# Fitting a nanobody to a bacterial endonuclease

The site on this bacterial endonuclease mixes greasy helical surface with a strand, loops and scattered charges. A binder has to cover the hydrophobic side chains while finding partners for the polar groups it shields from water. Here the binder is a nanobody of 122 residues.

Target sequence: MHSYFVYIVSSRSRNLYTGVTNDLERRISQHKRGLVPGFTKHYRIHRLVYYEEFGDVRAAIEREKQVKHWNRQKRLALIEAQNPTWKDLTEFLFPKFKRTD

Starting nanobody: QVQLVESGGGVVQAGGSLRLSCAASGSLSNYGLLAWYRQAPGNVRRLVAAILSRSGIANYEDSVRGRFTISRDNAENTVSLQMNSLKPEDTAIYYCNVMGGRGGSLPPGSSWGQGTQVTVSS

Predicted structure:
């Protein structure tokens, strides 16, 4: 069984990036370490503020495309519906990240 | 979309205990993270405890660590919050919610329930 994730990472000033991955822990670690080149590295976008899990890669890719086409206000509403305080979910999902406080 | 109903709130003296329960209209197994939040008067809703639905590993805000315990009952399809050593600053409306929807077609969000009021008197 394989899991696929559509996720949103945020900077502290709420610049957003939407991605898709089959290994959320590794991907978020890469974001936090600045190993994902381009926009997210430049703006320090590494706080995991939202995610969805899929069993089907096609469904995950279609969802990621859908969310990427949304305007900012719609993406903020998606995040705030379940994470209104914009907490970085990383340490709740992957306890070994606690060390990096 | 999952409907969530909180219960178990009430008025209690400082130092007392309450146990909150959250019932869901759909399977909580469809979500990776189950959580309790609270909203004190004049403040935003804040996460206080969360539990990984698969592993049962829990995490807490510092202000409640050691006093609150989040737990899940798979058979009853509920998530609970045991609150001990209650303080007046724990007074708030308490809500449950879910994150990390699974299965592809479930809306990731749910409507917030009405919550359950907890009032701690000195």
């Amino acid at each position: 069984m394989h899991s696929y994730f559509v996720y949103i990472v945020s900077s502290r000033s709420r610049n957003l990036y939407t991605g898709v991955t089959n290994d959320l822990e590794r991907r978020i670690s890469q974001h936090k370490r600045g190993l994902v080149p381009g926009f997210t590295k430049h703006y320090r976008i590494h706080r995991l503020v939202y995610y969805e899990e899929f069993g089907d890669v096609r469904a995950a890719i279609e969802r990621e495309k859908q969310v990427k086409h949304w305007n900012r206000q719609k993406r903020l509403a998606l995040i705030e519906a379940q994470n209104p305080t914009w907490k970085d979910l990383t340490e709740f999902l992957f306890p070994k990240f606690k060390r990096t406080d | 979309q999952v409907q969530l109903v909180e219960s178990g709130g009430g008025v209690v003296q400082a130092g007392g205990s309450l146990r909150l329960s959250c019932a869901a209209s759909g399977s909580l197994s469809n979500y990776g993270l189950l959580a309790w939040y609270r909203q004190a008067p004049g403040n935003v809703r804040r996460l206080v405890a969360a539990i990984l639905s698969r592993s049962g590993i829990a995490n807490y805000e510092d202000s409640v660590r050691g006093r609150f315990t989040i737990s899940r009952d798979n058979a009853e399809n509920t998530v609970s919050l045991q609150m001990n050593s209650l303080k007046p600053e724990d007074t708030a409306i308490y809500y449950c919610n879910v994150m990390g929807g699974r299965g592809g077609s479930l809306p990731p969000g749910s409507s917030w329930g009405q919550g359950t009021q907890v009032t701690v008197s000195s």

All structures and changes in binding below are computed, not measured. Residues are numbered sequentially along each chain, not by an antibody scheme.

The nanobody starts with its binding loops, CDR1, CDR2 and CDR3, and part of its framework against the target. Each round alters the baseline, the best design so far, and changes carry forward only when they improve on it.

## Round 1

Binding by the glycine 100 to isoleucine variant is predicted to trail the baseline. Gly100, in CDR3, only grazes the target's Tyr51 and Glu53, and with isoleucine no reliable binding arrangement emerges. A branched side chain may lack room beside this strand.

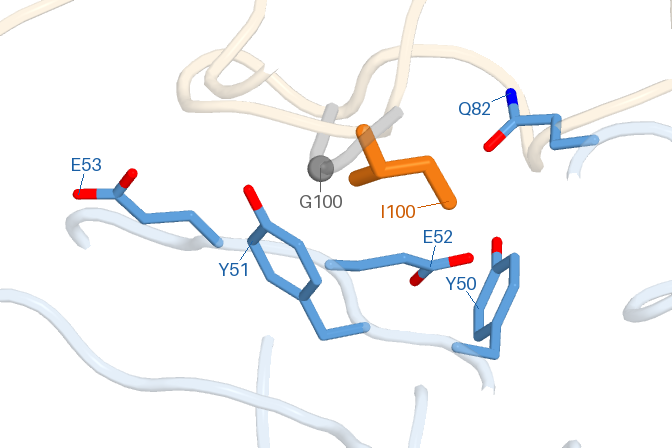
Glycine 100 to isoleucine near target Tyr51 and Glu53, with the variant laid onto the earlier pose, the old side chain gray, the new orange and target residues blue. Dashes in these pictures mark polar contacts in a single prediction; the description keeps to bonds found in a majority of the models.

## Round 2

With isoleucine 57 to tyrosine, the modelled complex is likely about as tight as the baseline. Both side chains at this CDR2 position rest against the target's Pro95. Aliphatic and aromatic surfaces seem to cover the proline ring about equally well.

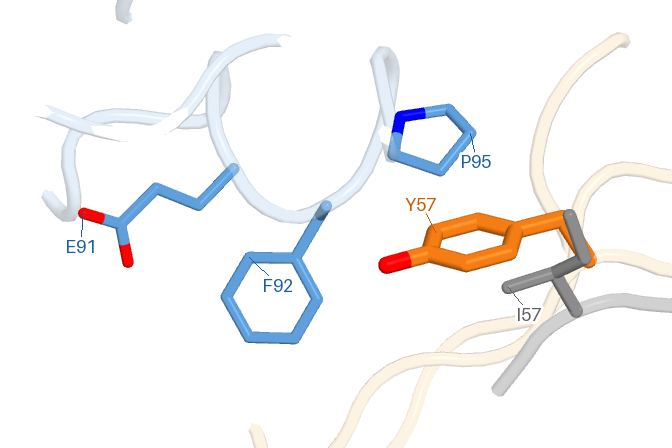
Isoleucine 57 to tyrosine beside target Glu91, Phe92 and Pro95.

## Round 3

Together, leucine 33 to isoleucine, leucine 52 to phenylalanine and proline 108 to leucine are predicted to be detrimental. In the baseline, Leu33 of CDR1 and Leu52 of CDR2 both meet the target's Leu93, while Pro108 of CDR3 skims target Tyr50, Glu52 and Arg63. The variant cannot be placed with confidence, and no single change can be blamed.

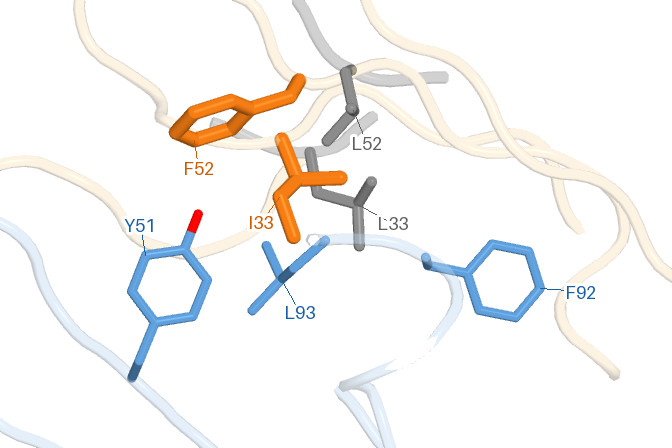
Leucine 33 to isoleucine and leucine 52 to phenylalanine near target Tyr51, Phe92 and Leu93.

## Round 4

On this prediction, methionine 99 to threonine with glycine 100 to phenylalanine would weaken binding. Met99 of CDR3 lies against the target's Gln82 and Leu89, but the variant's position is uncertain. Threonine may be too short to reach them, or the ring next door may crowd the strand.

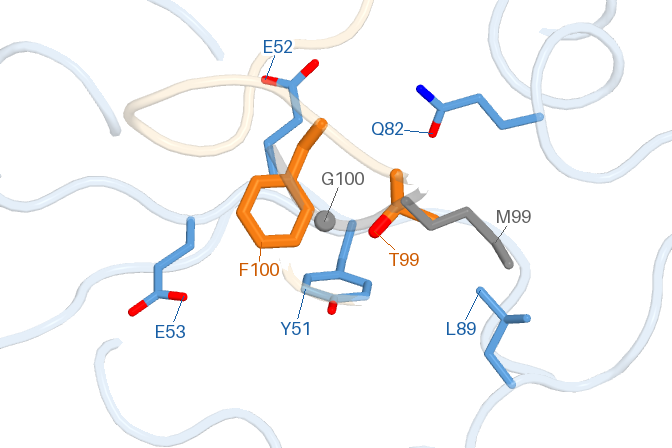
Methionine 99 to threonine and glycine 100 to phenylalanine, laid onto the earlier pose near target Tyr51, Gln82 and Leu89.

## Round 5

Relative to the baseline, asparagine 59 to methionine makes the computed interaction weaker. Asn59 of CDR2 hydrogen-bonds to the backbone of the target's Glu91 and leans on Phe92. The variant finds no dependable fit, plausibly because methionine cannot replace the amide's hydrogen bond.

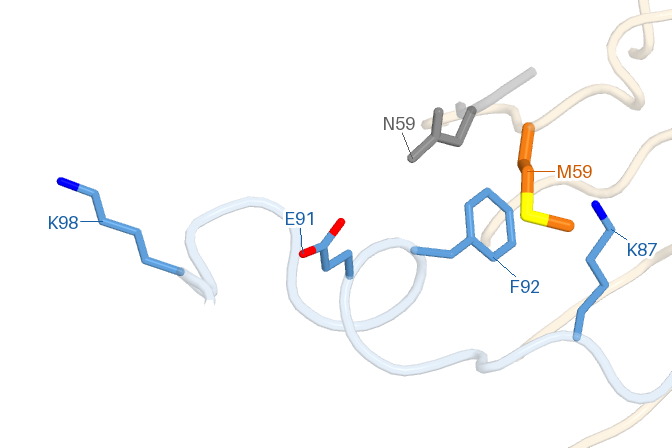
Asparagine 59 to methionine among target Lys87, Glu91, Phe92 and Lys98.

## Round 6

Predicted binding with leucine 52 to phenylalanine alone falls below the baseline. Leucine contacts the target's Leu93, whereas phenylalanine leaves the docking unresolved, perhaps because its rigid ring is too large. This change could suffice to explain round 3.

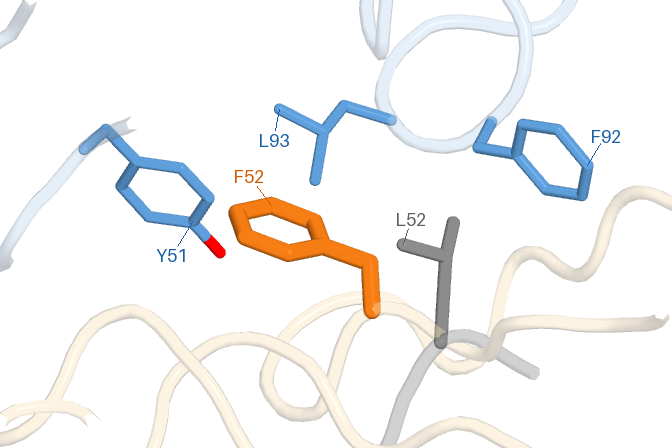
Leucine 52 to phenylalanine beside target Tyr51, Phe92 and Leu93.

## Round 7

The complex bearing leucine 33 to methionine, leucine 52 to serine and proline 107 to lysine is predicted to differ little from the baseline in strength. Flexible Met33 keeps the contact with the target's Leu93, and the smaller Ser52 gives it up. Neither residue at CDR3 position 107 holds a lasting contact. A hydrophobic residue at 52 appears dispensable, at least in this combination.

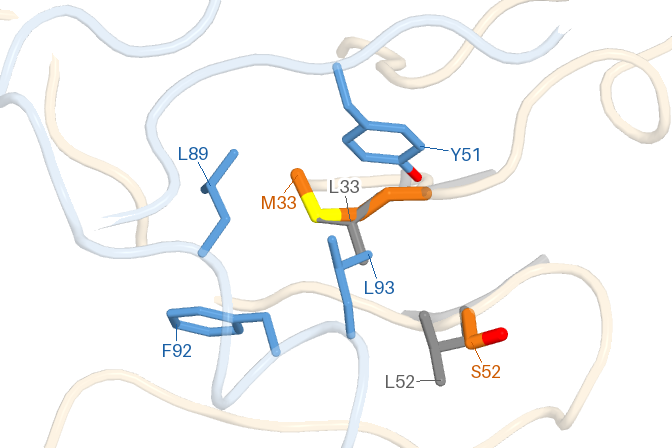
Leucine 33 to methionine and leucine 52 to serine near target Leu89, Phe92 and Leu93.

## Round 8

Glycine 100 to aspartate with glycine 104 to leucine is predicted to be highly detrimental. Gly104, also in CDR3, brushes the target's Phe54, and the variant has no trustworthy placement. Replacing both glycines may restrict the loop's shape, and aspartate could add repulsion from the target's Glu53.

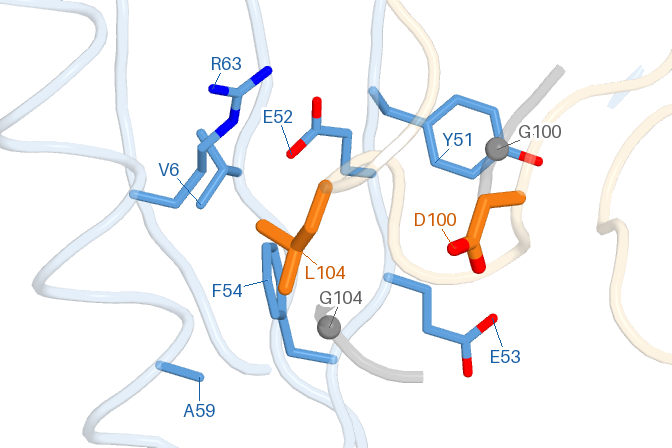
Glycine 100 to aspartate and glycine 104 to leucine, laid onto the earlier pose near target Tyr51, Glu53 and Phe54.

## Round 9

Glycine 100 to tyrosine, glycine 104 to alanine and proline 108 to valine would, by this prediction, make binding weaker. All three original residues touch the target lightly, yet replacing them leaves the complex poorly defined. They may matter more for the shape of CDR3 than for direct contact.

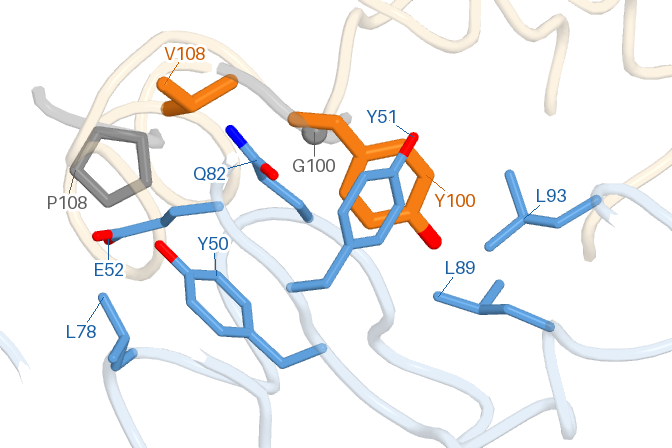
Glycine 100 to tyrosine and proline 108 to valine, laid onto the earlier pose near target Tyr50, Tyr51 and Leu78.

## Round 10

Glycine 100 to phenylalanine alone weakens the predicted interaction relative to the baseline. Glycine's close approach to the target's Tyr51 and Glu53 again gives way to an uncertain fit. Since aliphatic and aromatic replacements both lose, limited space or a need for glycine's flexibility is a reasonable inference.

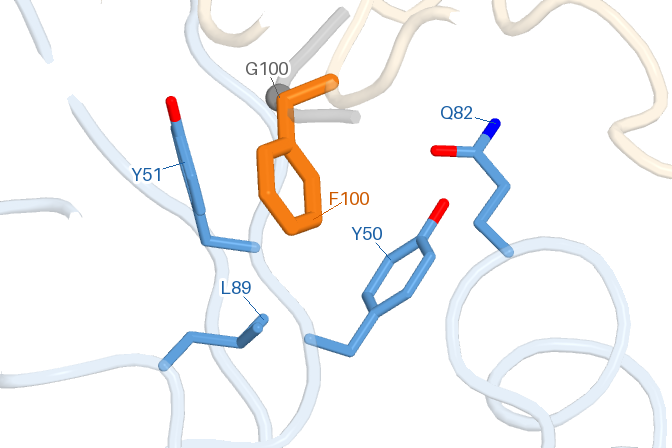
Glycine 100 to phenylalanine near target Tyr50, Tyr51, Gln82 and Leu89.

## Round 11

Binding with serine 55 to threonine and isoleucine 57 to tyrosine is predicted to surpass the baseline, and both changes carry forward. Tyr57 still covers the target's Pro95, while neither residue at CDR2 position 55 makes a steady contact. Tyrosine alone is neutral in round 2, so threonine makes the difference, possibly only in its company. The contacts do not explain why: the new approach of binder Arg65 to target Lys98 pairs like charges.

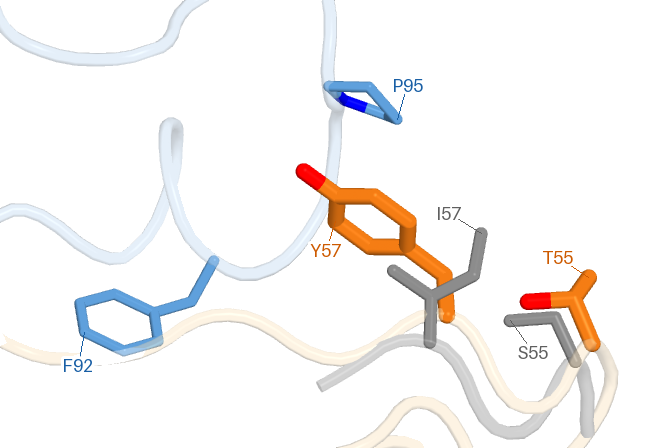
Serine 55 to threonine and isoleucine 57 to tyrosine, with target Phe92 and Pro95.

## Round 12

With glycine 32 to serine, leucine 33 to isoleucine and serine 110 to asparagine, the modelled complex is likely much looser than the baseline. Gly32 of CDR1 grazes the target's Tyr51, Leu33 meets target Leu93, and Ser110 of CDR3 has no regular partner. The variant's binding mode is unclear. Added bulk near the CDR1 backbone is a possible cause, but no change is isolated.

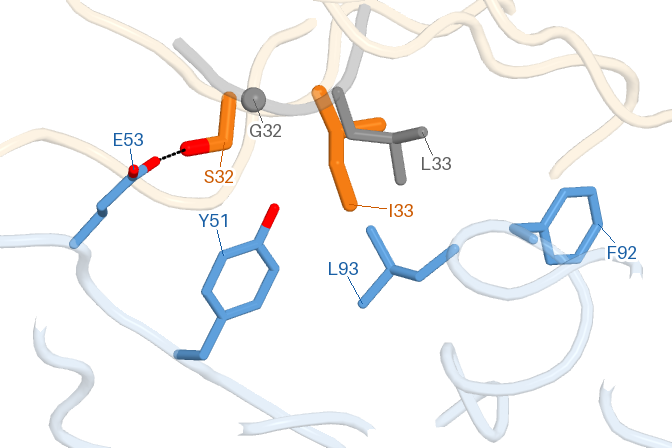
Glycine 32 to serine and leucine 33 to isoleucine near target Tyr51, Phe92 and Leu93.

## Round 13

Methionine 99 to isoleucine is predicted to be beneficial and joins the baseline. Both side chains contact the target's Leu89, but binder Leu33 now reaches target Phe92, and framework Tyr37 settles against target Gln82. The more compact side chain may let the surrounding surfaces close together.

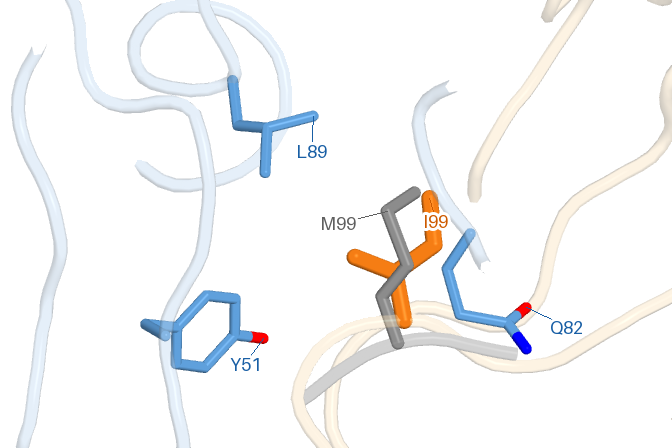
Methionine 99 to isoleucine beside target Tyr51, Gln82 and Leu89.

## Round 14

On this prediction, leucine 52 to asparagine, isoleucine 99 to methionine and glycine 109 to glutamate would make binding much stronger. All three carry forward, restoring the original Met99.

Asn52 retains leucine's contact with the target's Leu93 and adds a hydrogen bond to its backbone. Met99 spans target Gln82 and Leu89, while Glu109 of CDR3 just reaches target Ala81, which glycine does not steadily touch. Binder Leu33 gains target Leu89, and binder Asn97 bonds to the Gln82 backbone. Against this, binder Tyr37 leaves Gln82, and binder Asp62 nears the like-charged target Asp101. The new hydrogen bonds are a plausible source of the gain, but the credit belongs to the combination.

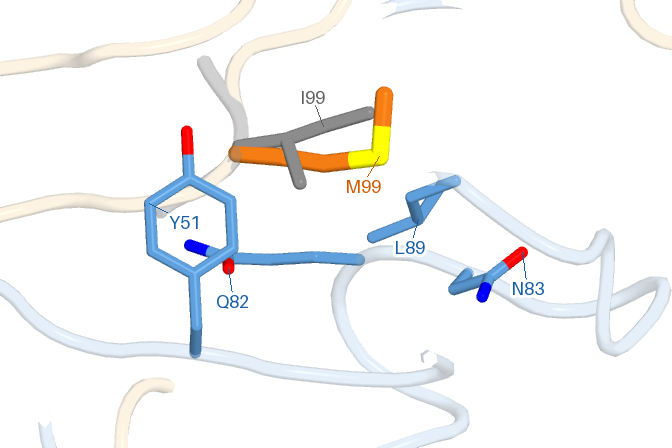
Isoleucine 99 to methionine among target Tyr51, Gln82, Asn83 and Leu89.

## Round 15

Relative to the baseline, arginine 54 to isoleucine makes the predicted interaction weaker. Arg54 of CDR2 forms a salt bridge with the target's Glu53, whereas isoleucine has no stable partner. Binder Leu33 also loses Leu89, Asn52 no longer nestles against Leu93, and Asn97 loses its bond to Gln82. The charge pair may help seat the wider interface.

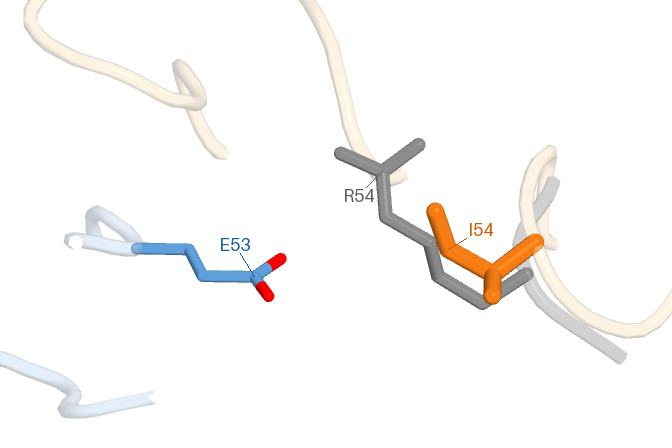
Arginine 54 to isoleucine opposite target Glu53.

## Round 16

Computed binding with leucine 33 to valine, alanine 50 to leucine and proline 107 to valine trails the baseline. Leu33 reaches the target's Leu89, Phe92 and Leu93, but the shorter valine keeps only Phe92. Leu50, in CDR2, adds target Lys87 to alanine's Phe92 contact, and Val107 loses proline's light touch on target Trp70 and Leu78. Binder Leu47 shifts from Phe92 to Lys87, and Asn52 trades Leu93 and its hydrogen bond for Phe92. Together, the changes seem to displace the binder along the helical patch.

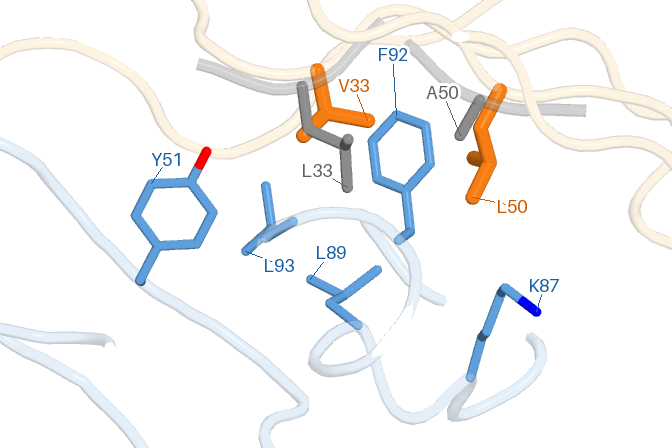
Leucine 33 to valine and alanine 50 to leucine near target Lys87, Leu89, Phe92 and Leu93.

## Round 17

The complex with glycine 100 to glutamine, glycine 104 to glutamate and serine 110 to threonine is predicted to be far looser than the baseline. Where the glycines only skim the target, Gln100 presses on its Tyr51 and Glu104 on its Phe54 and Ala59, close to the like-charged Asp56. Thr110 loses serine's faint contact with target Ala81, and binder Leu33 and Asn52 draw back from Leu89 and Leu93, respectively. Repulsion and a reshaped loop may outweigh the added contact.

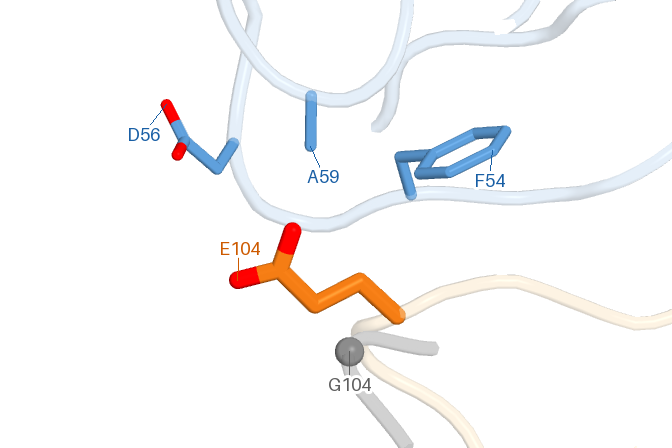
Glycine 104 to glutamate near target Phe54, Asp56 and Ala59, with the old binder laid onto the new pose.

## Round 18

Asparagine 52 to tryptophan is predicted to be strongly detrimental. Tryptophan touches the target's Leu93 but loses the hydrogen bond to its backbone. Binder Leu33 parts from target Leu89 and Phe92, and Tyr57 loses a bond to the backbone of target Glu91. As with phenylalanine, a large ring here probably pushes the surfaces apart.

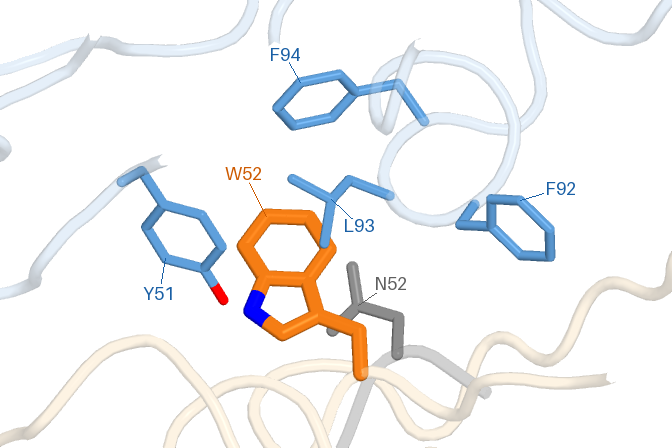
Asparagine 52 to tryptophan among target Tyr51, Phe92, Leu93 and Phe94.

## What the target asks of a binder

The best design comes from round 14 and differs from the start at Asn52, Thr55, Tyr57 and Glu109. It is predicted to bind far more strongly, with a confidently modelled interface.

Final nanobody: QVQLVESGGGVVQAGGSLRLSCAASGSLSNYGLLAWYRQAPGNVRRLVAAINSRTGYANYEDSVRGRFTISRDNAENTVSLQMNSLKPEDTAIYYCNVMGGRGGSLPPESSWGQGTQVTVSS

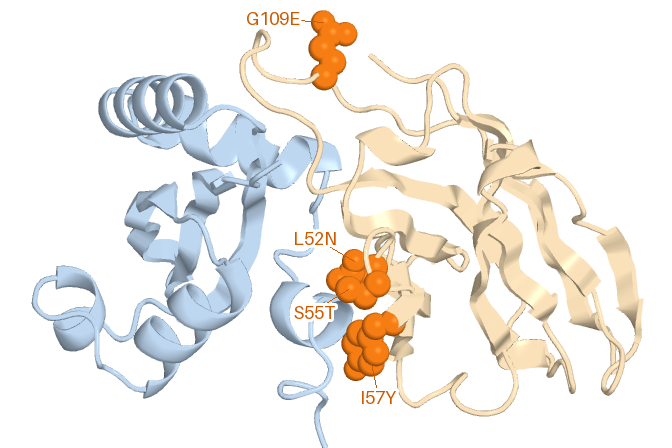
The final complex, with the target pale blue, the binder pale orange and side chains that differ from the start as orange spheres.

The predictions favor moderately sized hydrophobic side chains over the target's Leu89, Phe92 and Leu93. Binder Leu33 spans this patch, flanked by Leu47, a small Ala50 and Met99, with isoleucine also serving at 99. Tyr57 extends the cover to target Pro95 and improves predicted binding when paired with Thr55.

Around the patch, the favored design uses polar side chains to meet the target's backbone: Asn52 at Leu93, Tyr57 and Asn59 at Glu91, and Asn97 at Gln82. Binder Arg54 supplies a positive charge for target Glu53, whose backbone bonds to that of binder Gly101 and Gly103. Framework Glu61 and Asp62 pair with target Lys87 and Arg99, though their contribution is untested.

The predictions favor keeping glycine at binder position 100 and, on the weaker evidence of combined changes, at 104. They argue against large aromatic rings at 52, hydrophobic replacements for Arg54 or Asn59 and, more tentatively, acidic side chains facing the target's Glu53 and Asp56.